# Mutating a nanobody against a bacterial DUF4390 domain-containing protein

Target, a bacterial DUF4390 domain-containing protein: MKYFTKNSASYHYGWISSAFLLLFLLSFNFVSSGQGSIHIDLFKVQPVVTKVNTYKVQVNLSYQLSDYLSKSLLNGIILKSQLQFYYEQPNNWFWNKQKRLATLKFQLKYHALSRHYLLSRNDTNEHWNFGNISAALRKMGEIRNYELPPLPAKEEGNNRYISAVSQLEPSSLSLPLRLQSFLSDKYRLVSQEVRWPLP

Starting nanobody (VHH), numbered sequentially along the chain: QVQLVESGGGLVQPGGSLRLSCAASGSTSTPYEMGWYRQAPGEQRESVASMISNGKANYADSVKGRFTISRDNAKNTVALQMNSLKPEDTAVYYCHALIKIGRVYAQYWGQGTQVTVSS

Backbone model:
Amino acid sequence: MKYFTKNSASYHYGWISSAFLLLFLLSFNFVSSGQGSIHIDLFKVQPVVTKVNTYKVQVNLSYQLSDYLSKSLLNGIILKSQLQFYYEQPNNWFWNKQKRLATLKFQLKYHALSRHYLLSRNDTNEHWNFGNISAALRKMGEIRNYELPPLPAKEEGNNRYISAVSQLEPSSLSLPLRLQSFLSDKYRLVSQEVRWPLP
Amino acid sequence: QVQLVESGGGLVQPGGSLRLSCAASGSTSTPYEMGWYRQAPGEQRESVASMISNGKANYADSVKGRFTISRDNAKNTVALQMNSLKPEDTAVYYCHALIKIGRVYAQYWGQGTQVTVSS
């Protein structure tokens, strides 16, 4: 009765099931390991009535910190936010299809002695203190009447847009961790890109 | 969940024609804009043609007179008729849609379809 030594097929199936279960567990752990997000909930562009080719923006963002970013913040690591604005003329022949207009920067820090969150805005040097993280993130995500630099003159027949994207990352990453941030969104958060069509 | 489904790419000789087609499934509203971008190896993605929901079309100068964009708003579809194809038209062509969702205009992209113009 040696044809049961061909039960290597059952061992083979068991080995495949174990490998599949391990891969599934690894995938589930990565997916469920406290991923964060940035979502742009509102993006509105309006002309500045007193200035030529000049626009102001209103942006609402929702931040959800990853476990890594939350722990980094509580350990005193500064989180840096960048909200980037672009002028886009996608049907312009090879010249300036996308031009960066501005980058709005915030820094978020936790002070363990006072148990407060300090939010600072780089362009205005404004500072805010909050007793809880939700209030700090809400303030960081509320942008009103932010004036952009003047746009180039409109060329006839060209579609044009103002677009926005936001990212959030810790201020200090080791070199291996910086490489990992390109591969995983738990270390660096990036929002969807939104686009406002201009007349 | 909006998905863009593209078709119609392939290999063609110079002077030939191709028709690309794309449908936006899962959208409950008419997209504000639908169109096509292309990307050649080592180049930035560039707009080829687009059409807003009122029927106004825009074309890159390099394709004007050779390519024609059309839209069916009822079916949320866009097509690109490409005539008089040249080797420099060789690229991956991406369907693109701009759809108002709540208080933002969201961008959606297809997976891309290869167009190769070669003798």
């Amino acid at each position: 009765m040696k044809y049961f030594t061909k039960n290597s097929a059952s061992y083979h199936y068991g080995w495949i099931s174990s490998a599949f279960l391990l891969l599934f567990l690894l995938s589930f752990n990565f997916v469920s390991s406290g991923q964060g997000s940035i979502h742009i909930d509102l993006f509105k562009v309006q002309p500045v009535v007193t200035k030529v080719n000049t626009y102001k923006v209103q942006v609402n963002l929702s931040y959800q910190l990853s476990d890594y970013l939350s722990k980094s913040l509580l350990n005193g690591i500064i989180l840096k936010s960048q909200l980037q604005f672009y002028y886009e003329q996608p049907n312009n022949w090879f010249w300036n299809k996308q031009k960066r207009l501005a980058t709005l920067k915030f820094q978020l820090k936790y002070h363990a002695l006072s148990r407060h969150y300090l939010l600072s805005r780089n362009d205005t040097n404004e500072h805010w203190n909050f007793g809880n993280i939700s209030a700090a993130l809400r303030k960081m995500g509320e942008i009103r009447n932010y004036e952009l630099p003047p746009l180039p003159a409109k060329e006839e027949g060209n579609n044009r847009y103002i677009s926005a994207v936001s990212q959030l990352e810790p201020s200090s990453l080791s070199l291996p961790l910086r490489l990992q941030s390109f591969l995983s969104d738990k270390y660096r958060l990036v929002s969807q890109e939104v686009r406002w069509p201009l007349p | 969940q909006v998905q863009l489904v593209e078709s119609g790419g392939g290999l063609v000789q110079p002077g030939g024609s191709l028709r690309l087609s794309c449908a936006a499934s899962g959208s409950t509203s008419t997209p504000y804009e639908m169109g096509w971008y292309r990307q050649a190896p080592g180049e930035q993605r560039e707009s080829v043609a687009s059409m807003i929901s009122n029927g106004k079309a825009n074309y890159a100068d390099s394709v004007k007179g050779r390519f024609t964009i059309s839209r069916d708003n009822a079916k949320n579809t866009v097509a690109l008729q490409m005539n008089s194809l040249k080797p420099e038209d060789t690229a991956v062509y991406y369907c693109h849609a701009l759809i108002k969702i709540g208080r933002v205009y969201a961008q959606y992209w297809g997976q891309g379809t290869q167009v190769t113009v070669s003798s």

All structures and binding effects described here were predicted by computation, and none was measured.

## Round 1: N58Y/L98Q/R103V

N58Y/L98Q/R103V scored far below the starting nanobody and was discarded. Originally, N58 in CDR2 hydrogen-bonded to target N159. In CDR3, L98 lay against target R195, while R103 touched target L42 and paired its backbone with target F43. The variant could not be placed reliably, leaving the cause unresolved.

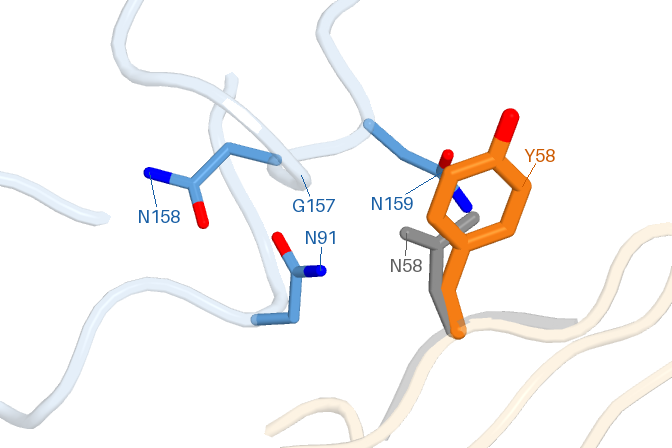
N58Y overlaid on the earlier pose near target N91 and G157–N159, with the old side chain gray, the new one orange and target residues blue. Throughout, dashed lines are the polar contacts of just the one model drawn; the text goes by what most predictions agree on, which may be fewer bonds.

## Round 2: Q107A

Q107A left predicted affinity about the same and was not adopted. The CDR3 glutamine had hydrogen-bonded to target R195. Alanine gave up that bond but touched target R195 and E193 and made a backbone hydrogen bond with E193. Framework S47 lost its backbone bond to target P90 and its contact with N91, and binder Y105 parted from target W196. The glutamine side chain thus appeared dispensable.

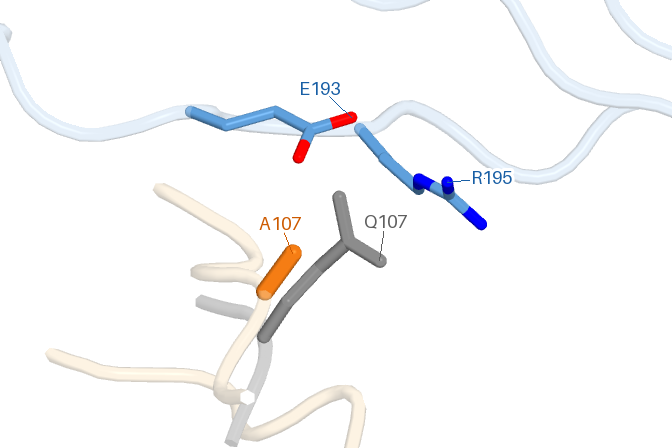
Q107A with target E193 and R195.

## Round 3: E33D/L98Q

E33D/L98Q was a far poorer predicted binder than the parent sequence and was dropped. E33 in CDR1 had hydrogen-bonded to target N159 and Y161. The shorter aspartate may have fallen short of them, and glutamine put a polar group where leucine had rested on target R195. With no dependable pose, both explanations remained tentative.

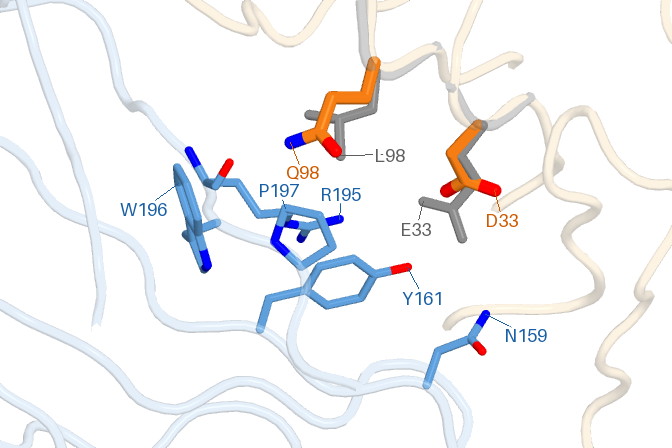
L98Q and E33D superimposed on the earlier pose, with target N159, Y161 and R195–P197.

## Round 4: Y32F/Q107E

Predicted affinity was lower for Y32F/Q107E, so the parent sequence stayed. Y32 in CDR1 had rested against target P197, and phenylalanine kept its ring while removing the hydroxyl. Glutamate could in principle pair with target R195, Q107's former partner, but the modelled complex was uncertain and did not explain the decline.

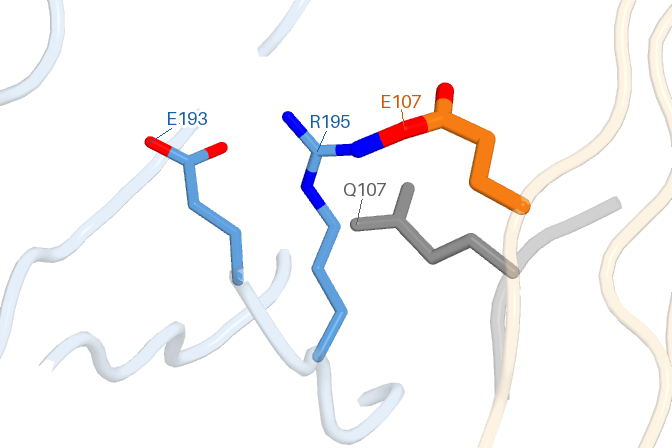
Q107E beside target E193 and R195.

## Round 5: Y32F/Y59L/L98F

Y32F/Y59L/L98F scored far below the parent sequence and was set aside. Binder Y32 and L98 had contacted target P197 and R195, respectively, whereas Y59 in CDR2 only grazed target N91. All three replacements were hydrophobic, but no trustworthy pose emerged to show how they fitted. Y32F was shared with the previous round, although it was isolated in neither.

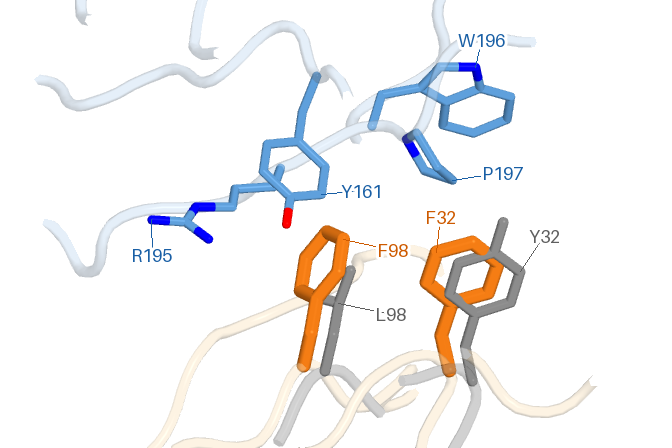
L98F and Y32F with target Y161 and R195–P197.

## Round 6: Y32W/E33D/N58D

With Y32W/E33D/N58D, predicted affinity was far lower, and the variant was discarded. Tryptophan enlarged the ring that had met target P197, while the aspartates altered both E33 and N58, which had been bonded to target N159. Disturbing these polar contacts together may have been costly, though the binding geometry was too uncertain to tell.

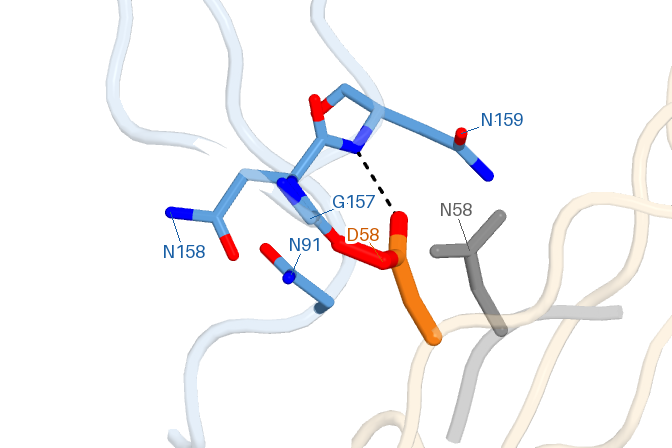
N58D near target N91 and G157–N159.

## Round 7: Y59F/L98Y

Y59F/L98Y was a much poorer predicted binder and did not replace the parent sequence. Y59F removed a hydroxyl from a residue in marginal contact with target N91. L98Y added both bulk and a hydroxyl next to target R195, which may have been hard to accommodate, but there was no reliable pose to check this against.

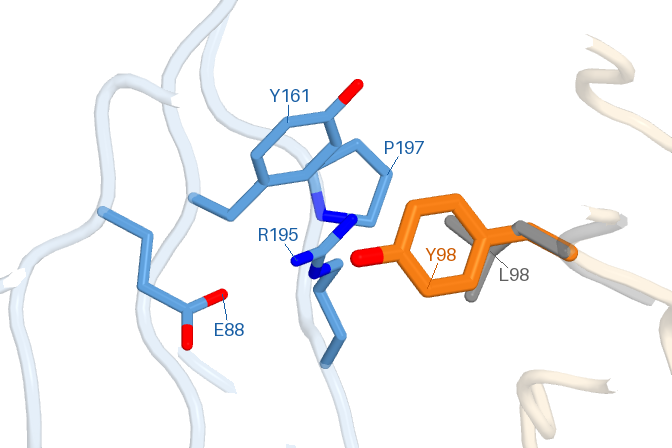
L98Y laid over the earlier pose, with target E88, Y161, R195 and P197.

## Round 8: E33R/R103Y/Y105S

E33R/R103Y/Y105S scored far below the parent sequence and was dropped. E33R reversed the charge facing target N159 and Y161, and R103Y changed the residue beside target L42 and F43. In CDR3, Y105 had paired its backbone with target R195 and lain against W196 and P197, a surface that serine would cover poorly. The variant had no credible placement, and the effects could not be separated.

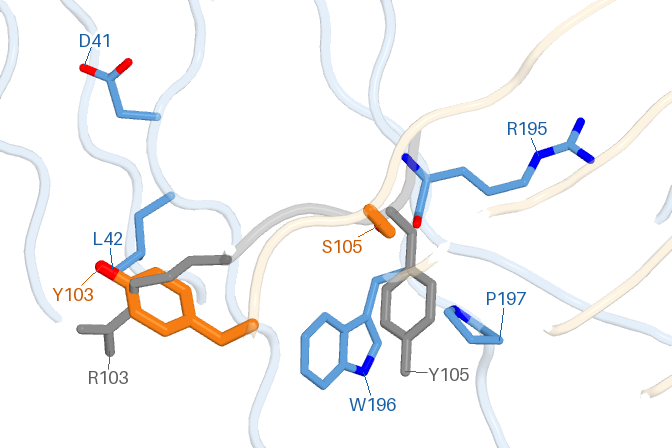
Y105S and R103Y overlaid on the earlier pose, with target D41, L42 and R195–P197.

## Round 9: N58W

N58W gave higher predicted affinity and became the parent sequence. Asparagine had touched and hydrogen-bonded to target N159, whereas tryptophan spread across G157, N158 and N159 of that target loop. The broader contact apparently outweighed the lost hydrogen bond. The gain came even though the backbone bonds from binder S47 to target P90 and from binder Y105 to target R195 disappeared, and binder K56 came near the similarly positive target K154.

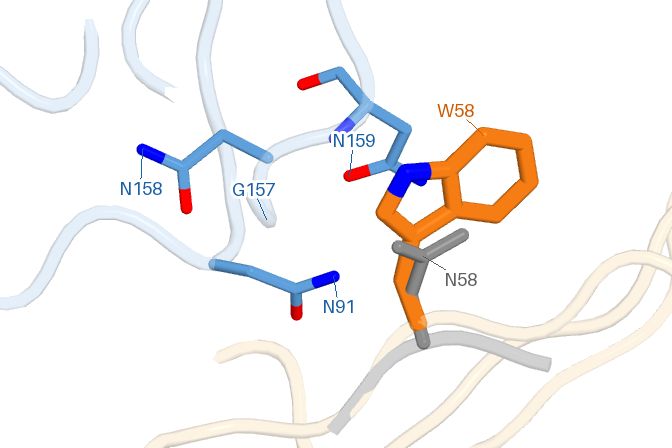
N58W with target N91 and G157–N159.

## Round 10: Y59A/L98P

Predicted affinity fell far below that of the new parent sequence with Y59A/L98P, which was discarded. Y59 had only brushed target N91 and G157, while L98 now contacted target Y161 and P197. Alanine removed a ring, and proline may have distorted the base of CDR3 by restricting its backbone. No pose was certain enough to confirm either effect.

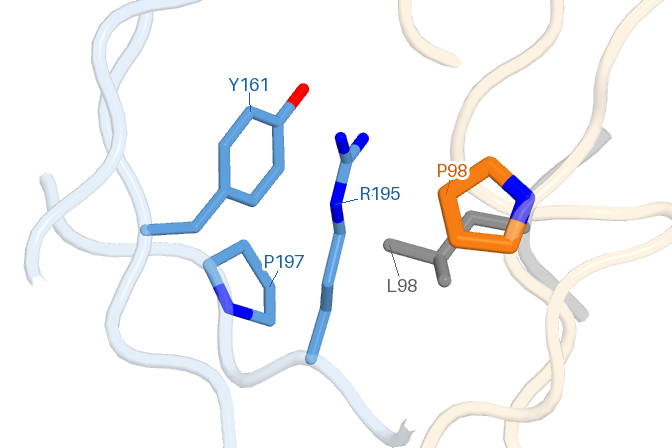
L98P superimposed on the earlier pose, with target Y161, R195 and P197.

## Round 11: I52R/W58Y

I52R/W58Y was a better predicted binder and was carried forward. I52 in CDR2 had made no consistent target contact, but the longer arginine donated a hydrogen bond to the backbone of target L198. Unlike W58, Y58 no longer lay against target G157, but it kept N158 and N159, added P90 and N91, and hydrogen-bonded to the N91 backbone, thereby bridging two target loops.

Framework D61 also gained a hydrogen bond to target N91, while binder Q107 lost its bond to target R195. Either mutation could have driven the gain. Tyrosine at 58 had also appeared in round 1, suggesting that the decline there reflected the accompanying mutations or the different background.

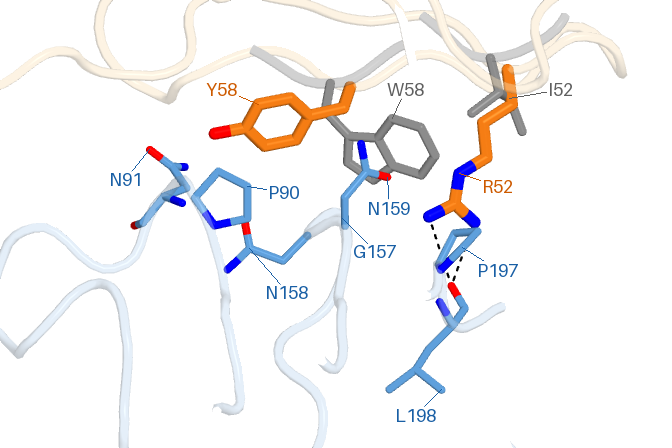
W58Y and I52R with target P90, N91, G157–N159, P197 and L198.

## Round 12: Y32F/Y58E/L98D

Y32F/Y58E/L98D scored far below the parent sequence and was not kept. Besides removing the Y32 hydroxyl near target P197, it replaced the loop-bridging Y58 ring with an acid and put another acid where L98 had met target R195 and P197. Losing nonpolar surface was a plausible cause, but the complex could not be modelled with confidence.

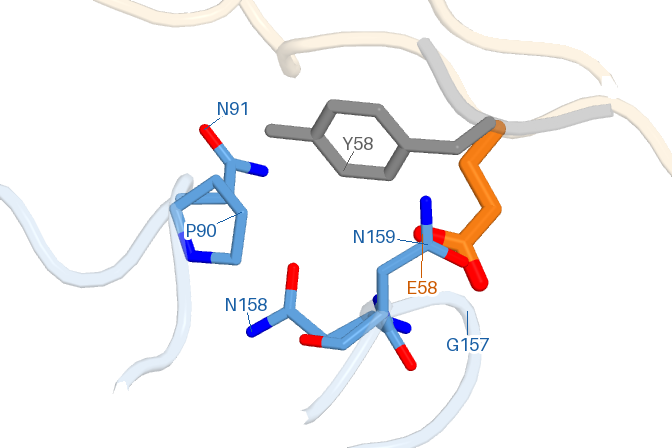
Y58E laid over the earlier pose, with target P90, N91 and G157–N159.

## Round 13: Y58F/L98Q

Y58F/L98Q had far lower predicted affinity, and the parent sequence was retained. Phenylalanine kept target N158 and N159 but lost P90, N91 and the hydrogen bond to the N91 backbone, consistent with a role for the tyrosine hydroxyl. Q98 traded leucine's packing against target R195 and P197 for a hydrogen bond to the R195 backbone.

The nanobody shifted: its S47 and R52 gained bonds to target N91 and N159, respectively, while its D61 lost the bond to N91 and its E33 stopped resting against target Y161. The new polar contacts apparently did not compensate, although neither mutation was tested alone.

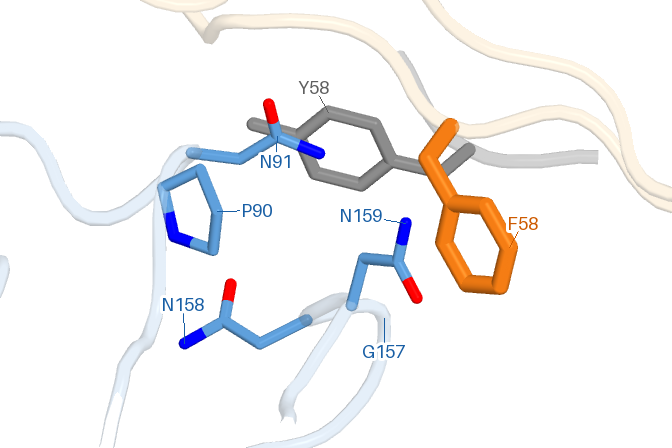
Y58F with target P90, N91 and G157–N159.

## Round 14: L98F/Y105F/Q107E

L98F/Y105F/Q107E scored above the parent sequence and replaced it. F98 kept leucine's contacts with target R195 and P197 and extended to Y161. F105 lay against target W196 and P197 as tyrosine had, suggesting that the ring sufficed. E107 added a salt bridge to glutamine's contact with target R195.

Framework E46 regained a salt bridge with target K97 that the starting design had made. Meanwhile, binder R103 lost its hold on target L42 and F43 and approached the positive K44, and binder V104 left target I40. No single mutation could be credited. L98F and Q107E had each scored poorly alongside Y32F, so that mutation or the earlier background may have masked their value.

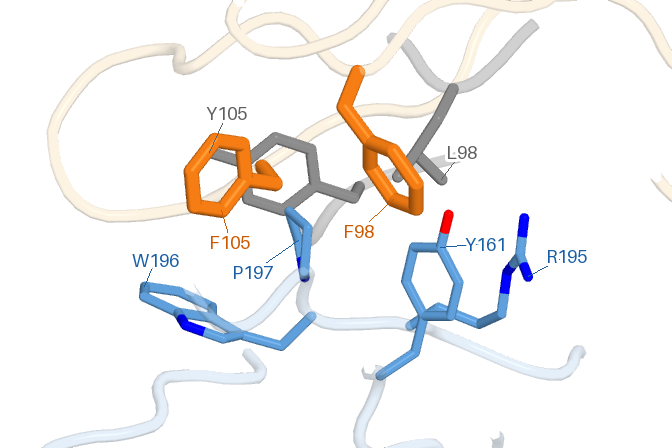
L98F and Y105F with target Y161 and R195–P197.

## Round 15: R52S/F98G/V104Y

R52S/F98G/V104Y was a far poorer predicted binder than the parent sequence and was discarded. Serine was probably too short to reach target L198 as R52 had, and glycine removed the ring contacting target Y161, R195 and P197. Tyrosine added bulk in CDR3 where V104 had only skimmed target L42–K44 and W196. No reliable pose was available to distinguish these effects.

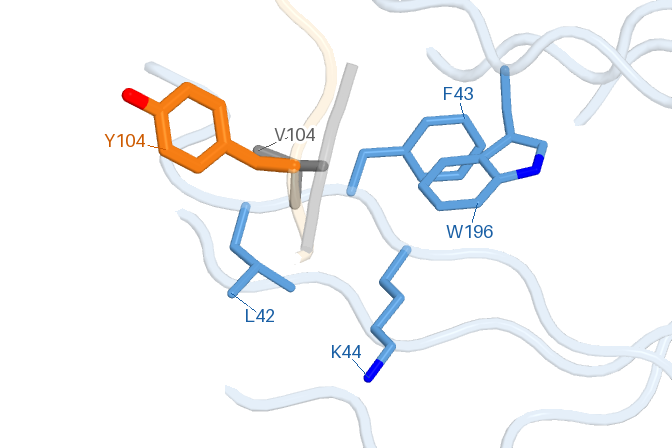
V104Y overlaid on the earlier pose, with target L42, F43, K44 and W196.

## Final design

The best design came from round 14 and carried I52R/N58Y/L98F/Y105F/Q107E. Its predicted affinity was far higher than that of the starting nanobody, and its interface was modelled with confidence.

Final nanobody sequence: QVQLVESGGGLVQPGGSLRLSCAASGSTSTPYEMGWYRQAPGEQRESVASMRSNGKAYYADSVKGRFTISRDNAKNTVALQMNSLKPEDTAVYYCHAFIKIGRVFAEYWGQGTQVTVSS

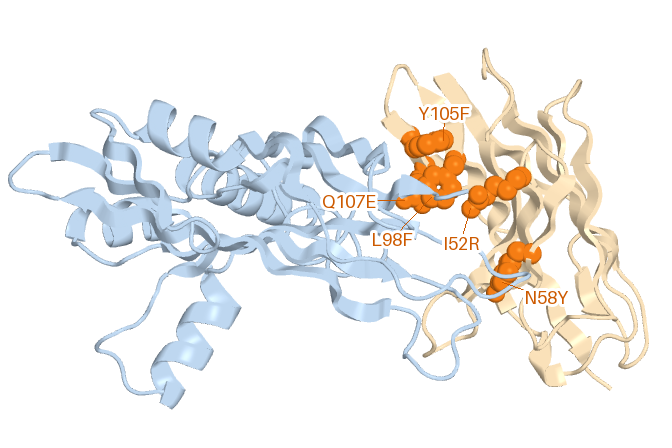
The whole final complex, with the target pale blue, the nanobody pale orange and side chains that differ from the start as orange spheres.

## What the predictions favored

The predictions favored ring-bearing side chains over target Y161 and R195–P197, supplied by binder Y32, F98 and F105. Target R195 was also held by a salt bridge from binder E107 and a hydrogen bond from framework Y37. At binder position 58, a large aromatic suited the target's N158–N159 loop, the only gain traced to a single mutation. Tyrosine there also reached target P90 and N91, in a design where a long hydrogen-bond donor, R52, reached the target L198 backbone. Supporting polar contacts joined binder E33 to target Y161, S50 to N159, D61 to N91 and E46 to K97.

The predictions argued against polar residues, glycine or proline at binder position 98, against an acid or phenylalanine at 58, and against changing Y32, E33 or Y59. These cautions were tentative because each came from combined mutations, mostly without reliable poses. The favored pattern was aromatic coverage around target P197 and the N159 loop, supported by hydrogen bonds and by acids facing target R195 and K97.